This site on an HPt domain-containing protein from Enterobacterales poses a problem of mixed chemistry. Its helices expose methionine, leucine and isoleucine side chains, interspersed with small residues and bordered by polar and charged groups. A partner must bury the nonpolar surface without stranding those groups away from water. The candidate here is a helical minibinder of 80 residues.

Target sequence: MRSAAQKEALLAKSAKSLDSLLSLERLRSLTGHDESLLCAMLAMTLKSNSTDLNEAAALYARADWGELAKSVHRISGAAQITGAHRAENACRQLEKACLSSPPELSRLANLWSEARDAVEEINASIGCFLHAHP

Starting binder: SLEEIKKEGKKEVEPLAEEFEEPRKNGEEIDESHIKEIIKLLRKYYNKMKKEAKKEGEGEDAAEAAFEQIFLALAEIASN

Modelled complex:
């Protein structure tokens, strides 16, 4: 029901928002300008991030640092491939704190908050992008 | 078959784990050339799975599920 002009505006806004969090131009180049592949990769990133972040929240709440490290490890890999550097860095720092001997308990709340915020941010931006690119 | 392509992809992914481990043993991170290898494999298997699903007709969801497994395996290797 949206006009062609409204659809174009949504596409441009969603692409600009996502490009601010990862280099969309880089990712398009790496995928050979195959928009179907690009969207498939982003959809799988969103799906796996959402699953892993939900699991991570529960693991953080019960102080299961070892399993938390595994969940954010998976997020960091997808972030590395797509170039979502804030999310990648936040997840790696949290993972390192969880795996330290002993765990860096004094830092975990801030590191978890940053990782959650970074992942929620990239997930929201991917979701908007995919919605505008059916 | 999609199952055969999925098995082929997982076997092709396995040597990358060892290849990416070598710079890390020297304190180096994987770099953009490693990411390009990952995306090259993703493009290859995405195209193979789409082609196979088209031949089999109603395999689009199965093709996406199979591709997802390759994507997740590569993401795991990248994060190591």
């Amino acid at each position: 029901m949206r006009s062609a002009a409204q659809k174009e505006a949504l596409l441009a806004k969603s692409a600009k928002s996502l490009d601010s969090l990862l280099s969309l131009e880089r990712l398009r180049s790496l995928t050979g300008h195959d928009e179907s592949l690009l969207c498939a990769m982003l959809a799988m990133t969103l799906k796996s991030n959402s699953t892993d972040l939900n699991e991570a929240a529960a693991l953080y709440a019960r102080a299961d640092w070892g399993e938390l490290a595994k969940s954010v490890h998976r997020i960091s890999g997808a972030a590395q491939i797509t170039g979502a550097h804030r999310a990648e860095n936040a997840c790696r720092q949290l993972e390192k704190a969880c795996l330290s001997s002993p765990p860096e308990l004094s830092r975990l709340a801030n590191l978890w908050s940053e990782a959650r915020d970074a992942v929620e941010e990239i997930n929201a931006s991917i979701g908007c992008f995919l919605h505008a690119h059916p | 078959s999609l199952e055969e392509i999925k098995k082929e992809g997982k076997k092709e992914v396995e040597p990358l784990a060892e290849e990416f481990e070598e710079p890390r043993k020297n304190g180096e991170e994987i770099d953009e050339s490693h990411i390009k290898e990952i995306i090259k494999l993703l493009r290859k298997y995405y195209n193979k799975m789409k082609k196979e699903a088209k031949k089999e007709g109603e395999g689009e969801d199965a093709a996406e599920a199979a591709f997802e497994q390759i994507f997740l395996a590569l993401a795991e290797i990248a994060s190591n």

All structures and all shifts in binding described below come from computation, and none has been checked by measurement. Each mutant is built on, and compared with, the best design so far, called the reference. Changes always refer to the binder.

## Mutant 1: R43F and L74M

R43, on binder helix 2, lies against target T31 and L37, while L74 on helix 3 only grazes target I81. With both changes, binding is expected to fall sharply relative to the reference. No reliable complex emerges. Losing the arginine is a plausible cause, given its closer involvement, but the pair cannot be separated.

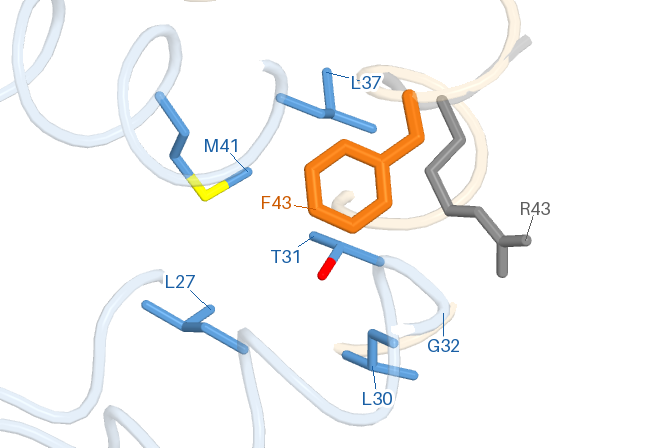
R43F near target L30, T31 and L37, with the old side chain in gray, the new one in orange and target residues in blue. In every panel, a dashed line is a polar contact in that particular model; a bond that most other predictions lack is treated as absent in the text.

## Mutant 2: I30F and E68R

Loop residue I30 rests on target Q80, and E68 on helix 3 contacts target M44 and forms a salt bridge with target K47. Together the changes are predicted to loosen binding. F30 still meets Q80 and R68 still meets M44, but the bridge disappears, as does the contact of binder I39 with target I81. A positive charge beside lysine probably contributes, although the phenylalanine may share the cost.

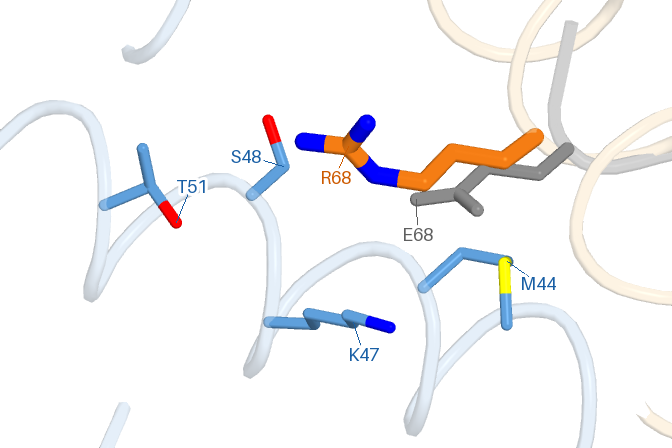
E68R beside target M44 and K47.

## Mutant 3: R24K

R24 on helix 1 sits near the like-charged target R92. The modelled result is no change from the reference. K24 makes no lasting target contact. Elsewhere binder E76 gains a salt bridge to target R74, and binder S79 loses its backbone hydrogen bond to target R92. Position 24 seems peripheral, though this exchange retains the charge.

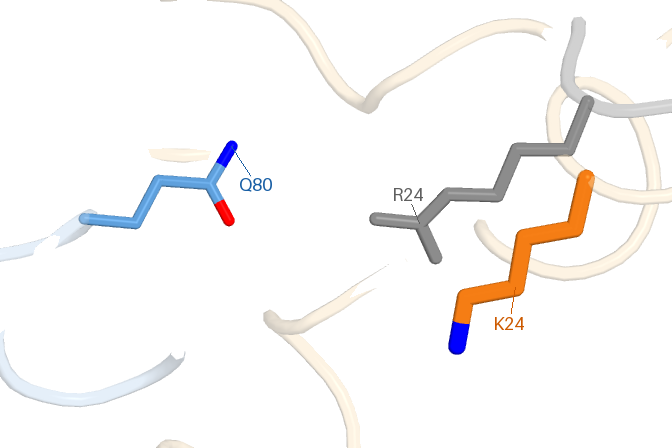
R24K with target Q80.

## Mutant 4: L42V

L42 on helix 2 packs against target M41. The computed verdict on valine is unfavorable. V42 still reaches M41, but binder I39 loses target T31 and M41, and binder F71 trades target T45 for M41. The shorter, branched side chain appears to unsettle the packing around this methionine.

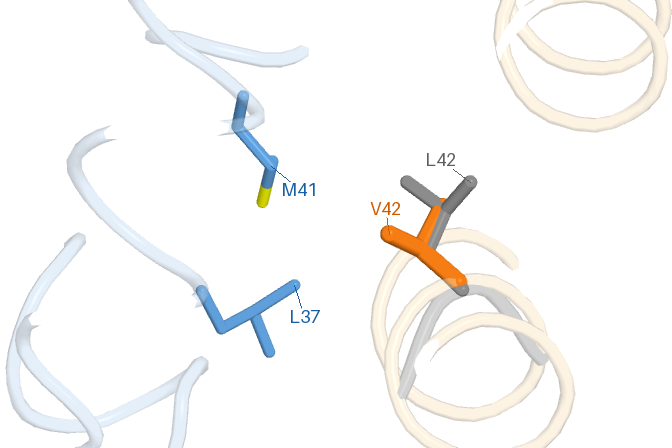
L42V near target L37 and M41.

## Mutant 5: R43Y and F71V

R43 contacts target T31 and L37, and F71 on helix 3 covers target M44 and T45. These changes greatly reduce predicted binding. The model finds no dependable arrangement of the chains. Both a flexible cation and a broad nonpolar ring are removed, and either loss could be responsible.

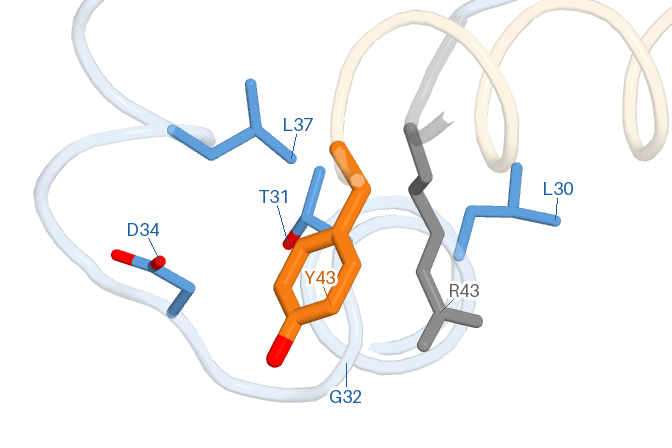
R43Y near target T31, D34 and L37.

## Mutant 6: L74A

L74 lies at the fringe of target I81. With alanine here, binding is expected to stay level. A74 remains marginal, and the loss of contacts from binder L42 to target M41 and binder F71 to target T45 carries no evident penalty. Leucine's bulk seems dispensable, which points tentatively to R43F in mutant 1, although methionine was never tested alone.

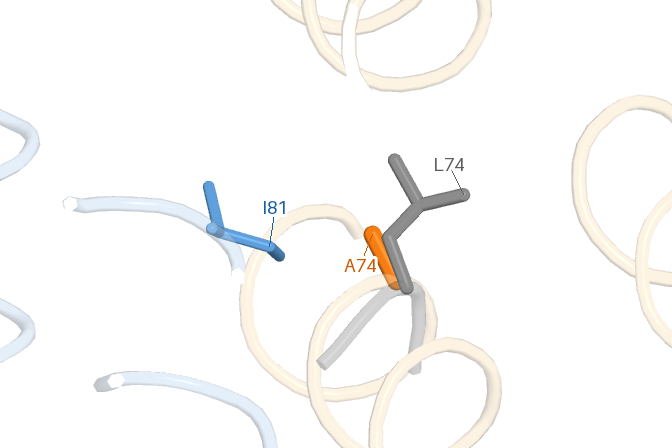
L74A beside target I81.

## Mutant 7: I35K

I35 on helix 2 leans on target Q80. Introducing lysine is predicted to weaken binding. K35 hardly reaches Q80, binder I30 loses that residue too, and binder I39 and A78 lose target I81. A charged side chain probably fits poorly in the nonpolar cluster covering this patch.

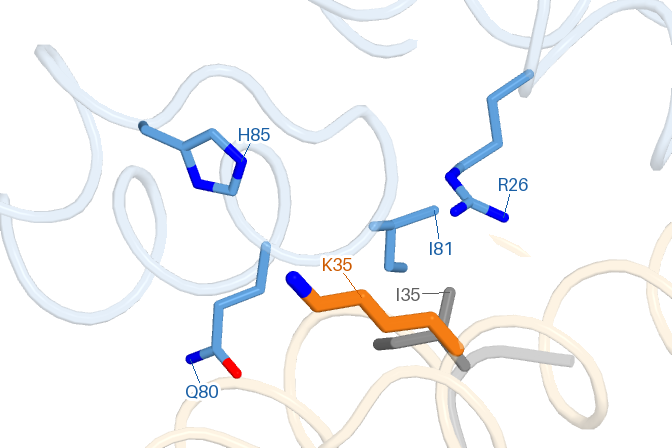
I35K near target R26, Q80 and I81.

## Mutant 8: I38L and E76R

I38 on helix 2 packs against target I81, whereas E76 on helix 3 only brushes target H73 and R74. In the model, the pair is a regression from the reference. L38 largely withdraws from I81, as do binder I39 and A78, and R76 lies against the like-charged R74. New hydrogen bonds from binder R24 to target S76 and the H73 backbone do not compensate. Poorer packing, repulsion or both may be at work.

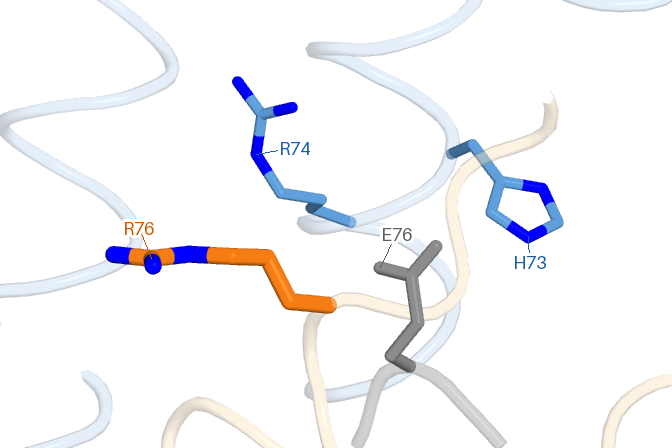
E76R beside target H73 and R74.

## Mutant 9: E32D and I39L

On helix 2, E32 forms a salt bridge with target R26, and I39 spans target L30, T31, M41 and I81. The prediction for this pair is strongly unfavorable. D32 keeps the bridge, while L39 retains L30 and M41 but exchanges T31 and I81 for target L27. Altered branching may disturb the fit, though such modest rearrangement hardly explains so large an effect, and neither change is isolated.

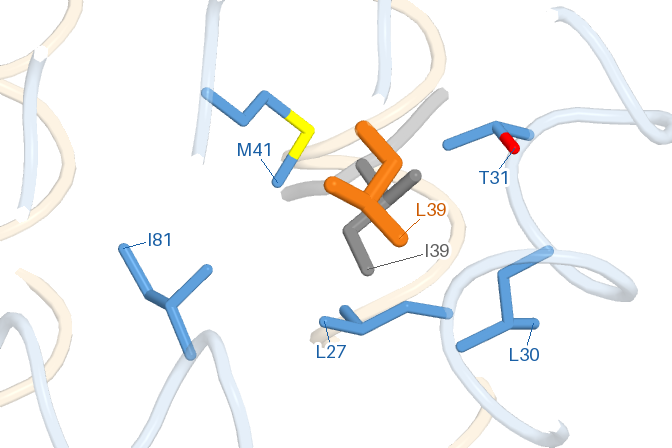
I39L among target L27, L30, T31, M41 and I81.

## Mutant 10: F71A

The ring of F71 lies across target M44 and T45. Cutting it back to alanine severely reduces predicted binding. No trustworthy complex remains. As a single change, this identifies F71 as a likely anchor whose buried surface a methyl group cannot replace, and it suggests that F71V could account for mutant 5.

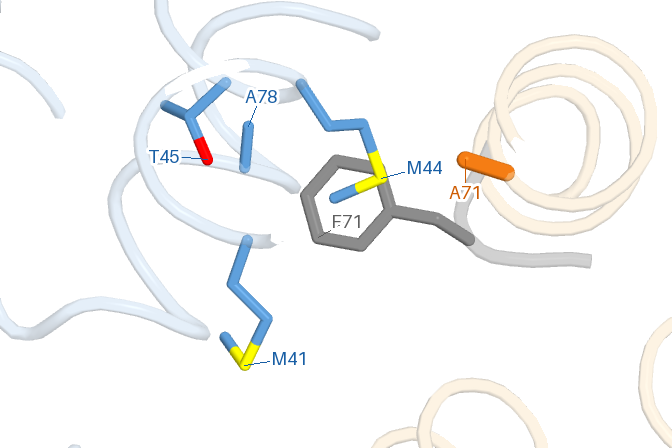
F71A near target M41, M44, T45 and A78.

## Mutant 11: Y46M

Y46 on helix 2 hydrogen-bonds to the side chain and backbone of target S36 and packs on target S36, L37 and A40. With methionine, binding is expected to match the reference. M46 keeps the packing on S36 and L37 without the hydrogen bonds, while binder R43 gains a salt bridge to target D34 and a bond to the target T31 backbone. The tyrosine hydroxyl is apparently dispensable, or its loss is offset.

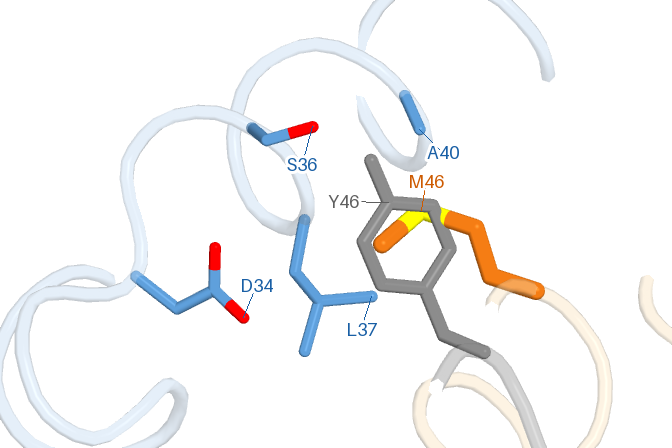
Y46M near target S36, L37 and A40.

## Mutant 12: S79T

S79, at the end of helix 3, touches and hydrogen-bonds to target H73, and its backbone bonds to target R92. Threonine is predicted to preserve binding. T79 gives up these bonds but packs against target H73, S76 and G77. Added packing may balance the loss, or the bonds may be worth little.

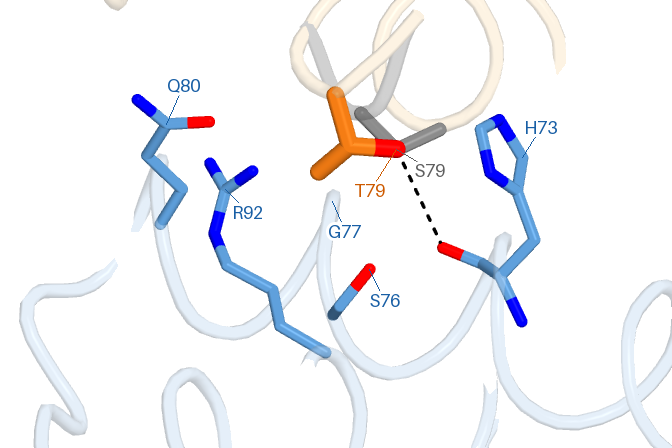
S79T among target H73, S76, G77 and R92.

## Mutant 13: E76L

E76 is only in glancing contact with target H73 and R74. The computed outcome with leucine is no different from the reference. L76 merely skims H73, so the position probably buries too little surface to reward a nonpolar side chain, and its negative charge seems unnecessary.

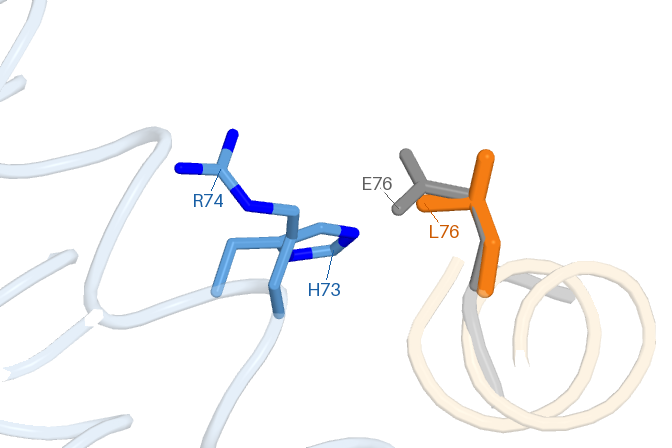
E76L beside target H73 and R74.

## Mutant 14: E32L and E68A

E32 pairs with target R26, and E68 pairs with target K47 while touching target M44. The modelled effect of replacing both is highly unfavorable. The binder no longer settles into a credible position. Removing salt bridges at separate edges of the site is a likely cause, though their individual worth is unresolved.

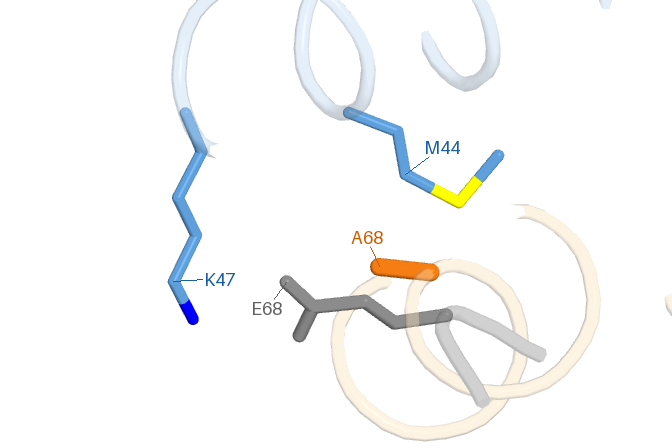
E68A beside target M44 and K47.

## Mutant 15: I39V and Y46H

I39 contacts target L30, T31, M41 and I81, and Y46 sits on target S36, L37 and A40, hydrogen-bonding to the serine. Together these changes boost predicted binding, and both are carried forward in a new reference. V39 keeps all but I81, and H46 keeps the packing without the hydrogen bonds. Slightly smaller side chains of similar shape may seat helix 2 better, but the contacts do not explain the gain, and neither change can claim it alone.

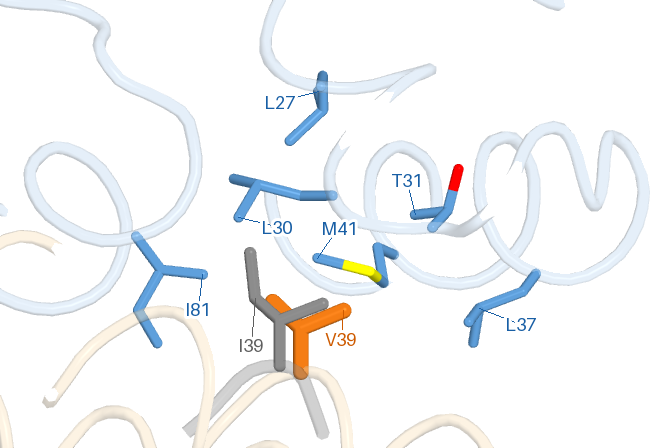
I39V among target L30, T31, M41 and I81.

## Mutant 16: A75G

In the new reference, A75 on helix 3 lightly touches target G77, A78 and I81. With glycine, binding is expected to decrease. G75 only grazes target R74, binder A78 loses target I81, and binder S79 loses its hold on the target H73 side chain. Helix 1 gains contacts, including binder F20 on target G77 and I81. Glycine's poor helix propensity and missing methyl group may allow this shift.

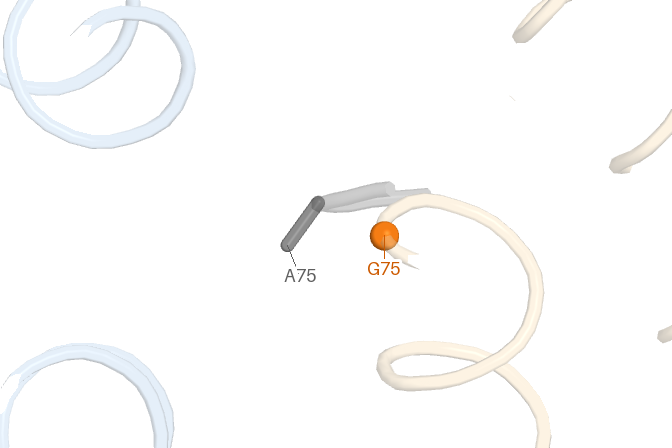
A75G, with the old binder laid onto the new pose and no target residue close enough to be drawn.

## Mutant 17: R43L and S79Q

R43 now hydrogen-bonds to the backbone of target L30 and packs on target L37, while S79 bonds to target H73. These changes are predicted to loosen binding drastically. No convincing complex is obtained. Leucine cannot donate arginine's hydrogen bond, and glutamine may crowd H73, so either could be at fault.

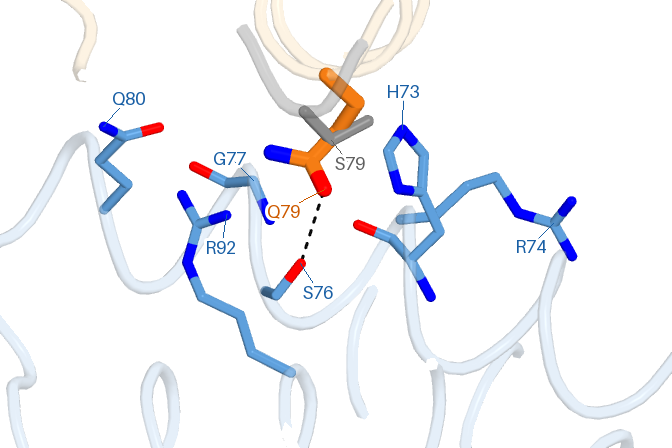
S79Q near target H73, S76, G77 and R92.

## Mutant 18: F67I

F67 on helix 3 covers target A40 and M44. Isoleucine is computed to be a major regression. I67 reaches only M44, and binder V39 loses target M41. Nonpolar character alone seems insufficient, probably because the ring's breadth is needed to span the surface.

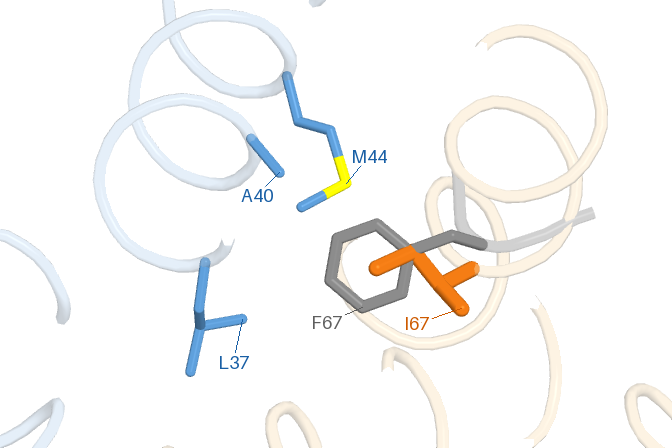
F67I near target L37, A40 and M44.

## Mutant 19: S79A

S79 packs on target H73 and hydrogen-bonds to its side chain and backbone. The prediction for alanine is favorable, and the change is kept. A79 still packs on H73 and makes a backbone hydrogen bond to target R92, while binder R43 gains one to the target T31 backbone. The hydroxyl seems unnecessary, consistent with S79T, and a small, helix-favoring residue may seat the terminus better.

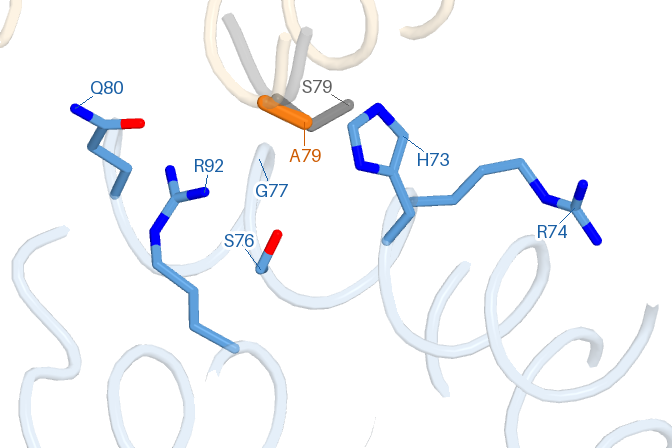
S79A among target H73, S76, G77 and R92.

## The resulting design

The best design overall carries I39V, Y46H and S79A. It is predicted to bind better than the starting binder, with a confidently modelled interface.

Final binder: SLEEIKKEGKKEVEPLAEEFEEPRKNGEEIDESHIKEIVKLLRKYHNKMKKEAKKEGEGEDAAEAAFEQIFLALAEIAAN

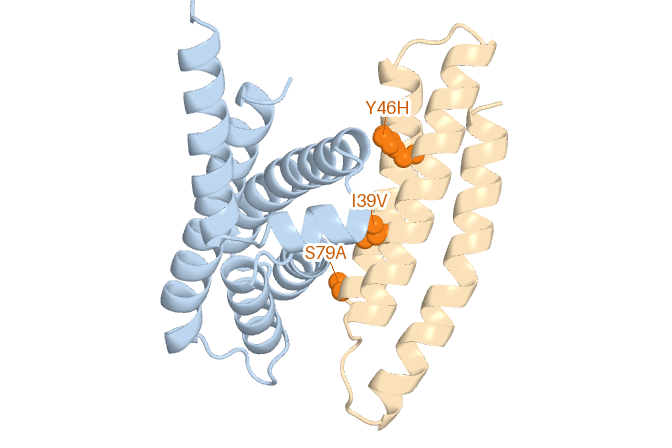
The whole final complex, with the target in pale blue, the binder in pale orange and the side chains that differ from the start as orange spheres.

## What the target favors

The predictions favor a nonpolar center built on binder F67 and F71, whose rings cover target A40, M44, T45 and A78. Helix 2 adds L42 and V39 around target M41, with I35 and I38 on target I81. Valine at 39 is favored together with histidine at 46, and helix 3 is best served by alanine at 75 and 79.

At the rim, the models support keeping binder E32 and E68 opposite target R26 and K47, and binder R43 bonded to the backbone of target L30 and T31, although these were altered only in paired changes. Binder positions 24, 74 and 76 tolerate some substitution. The predictions argue against shrinking either phenylalanine or L42, placing lysine at 35 or glycine at 75, and, less certainly, setting positive charges opposite the target's own.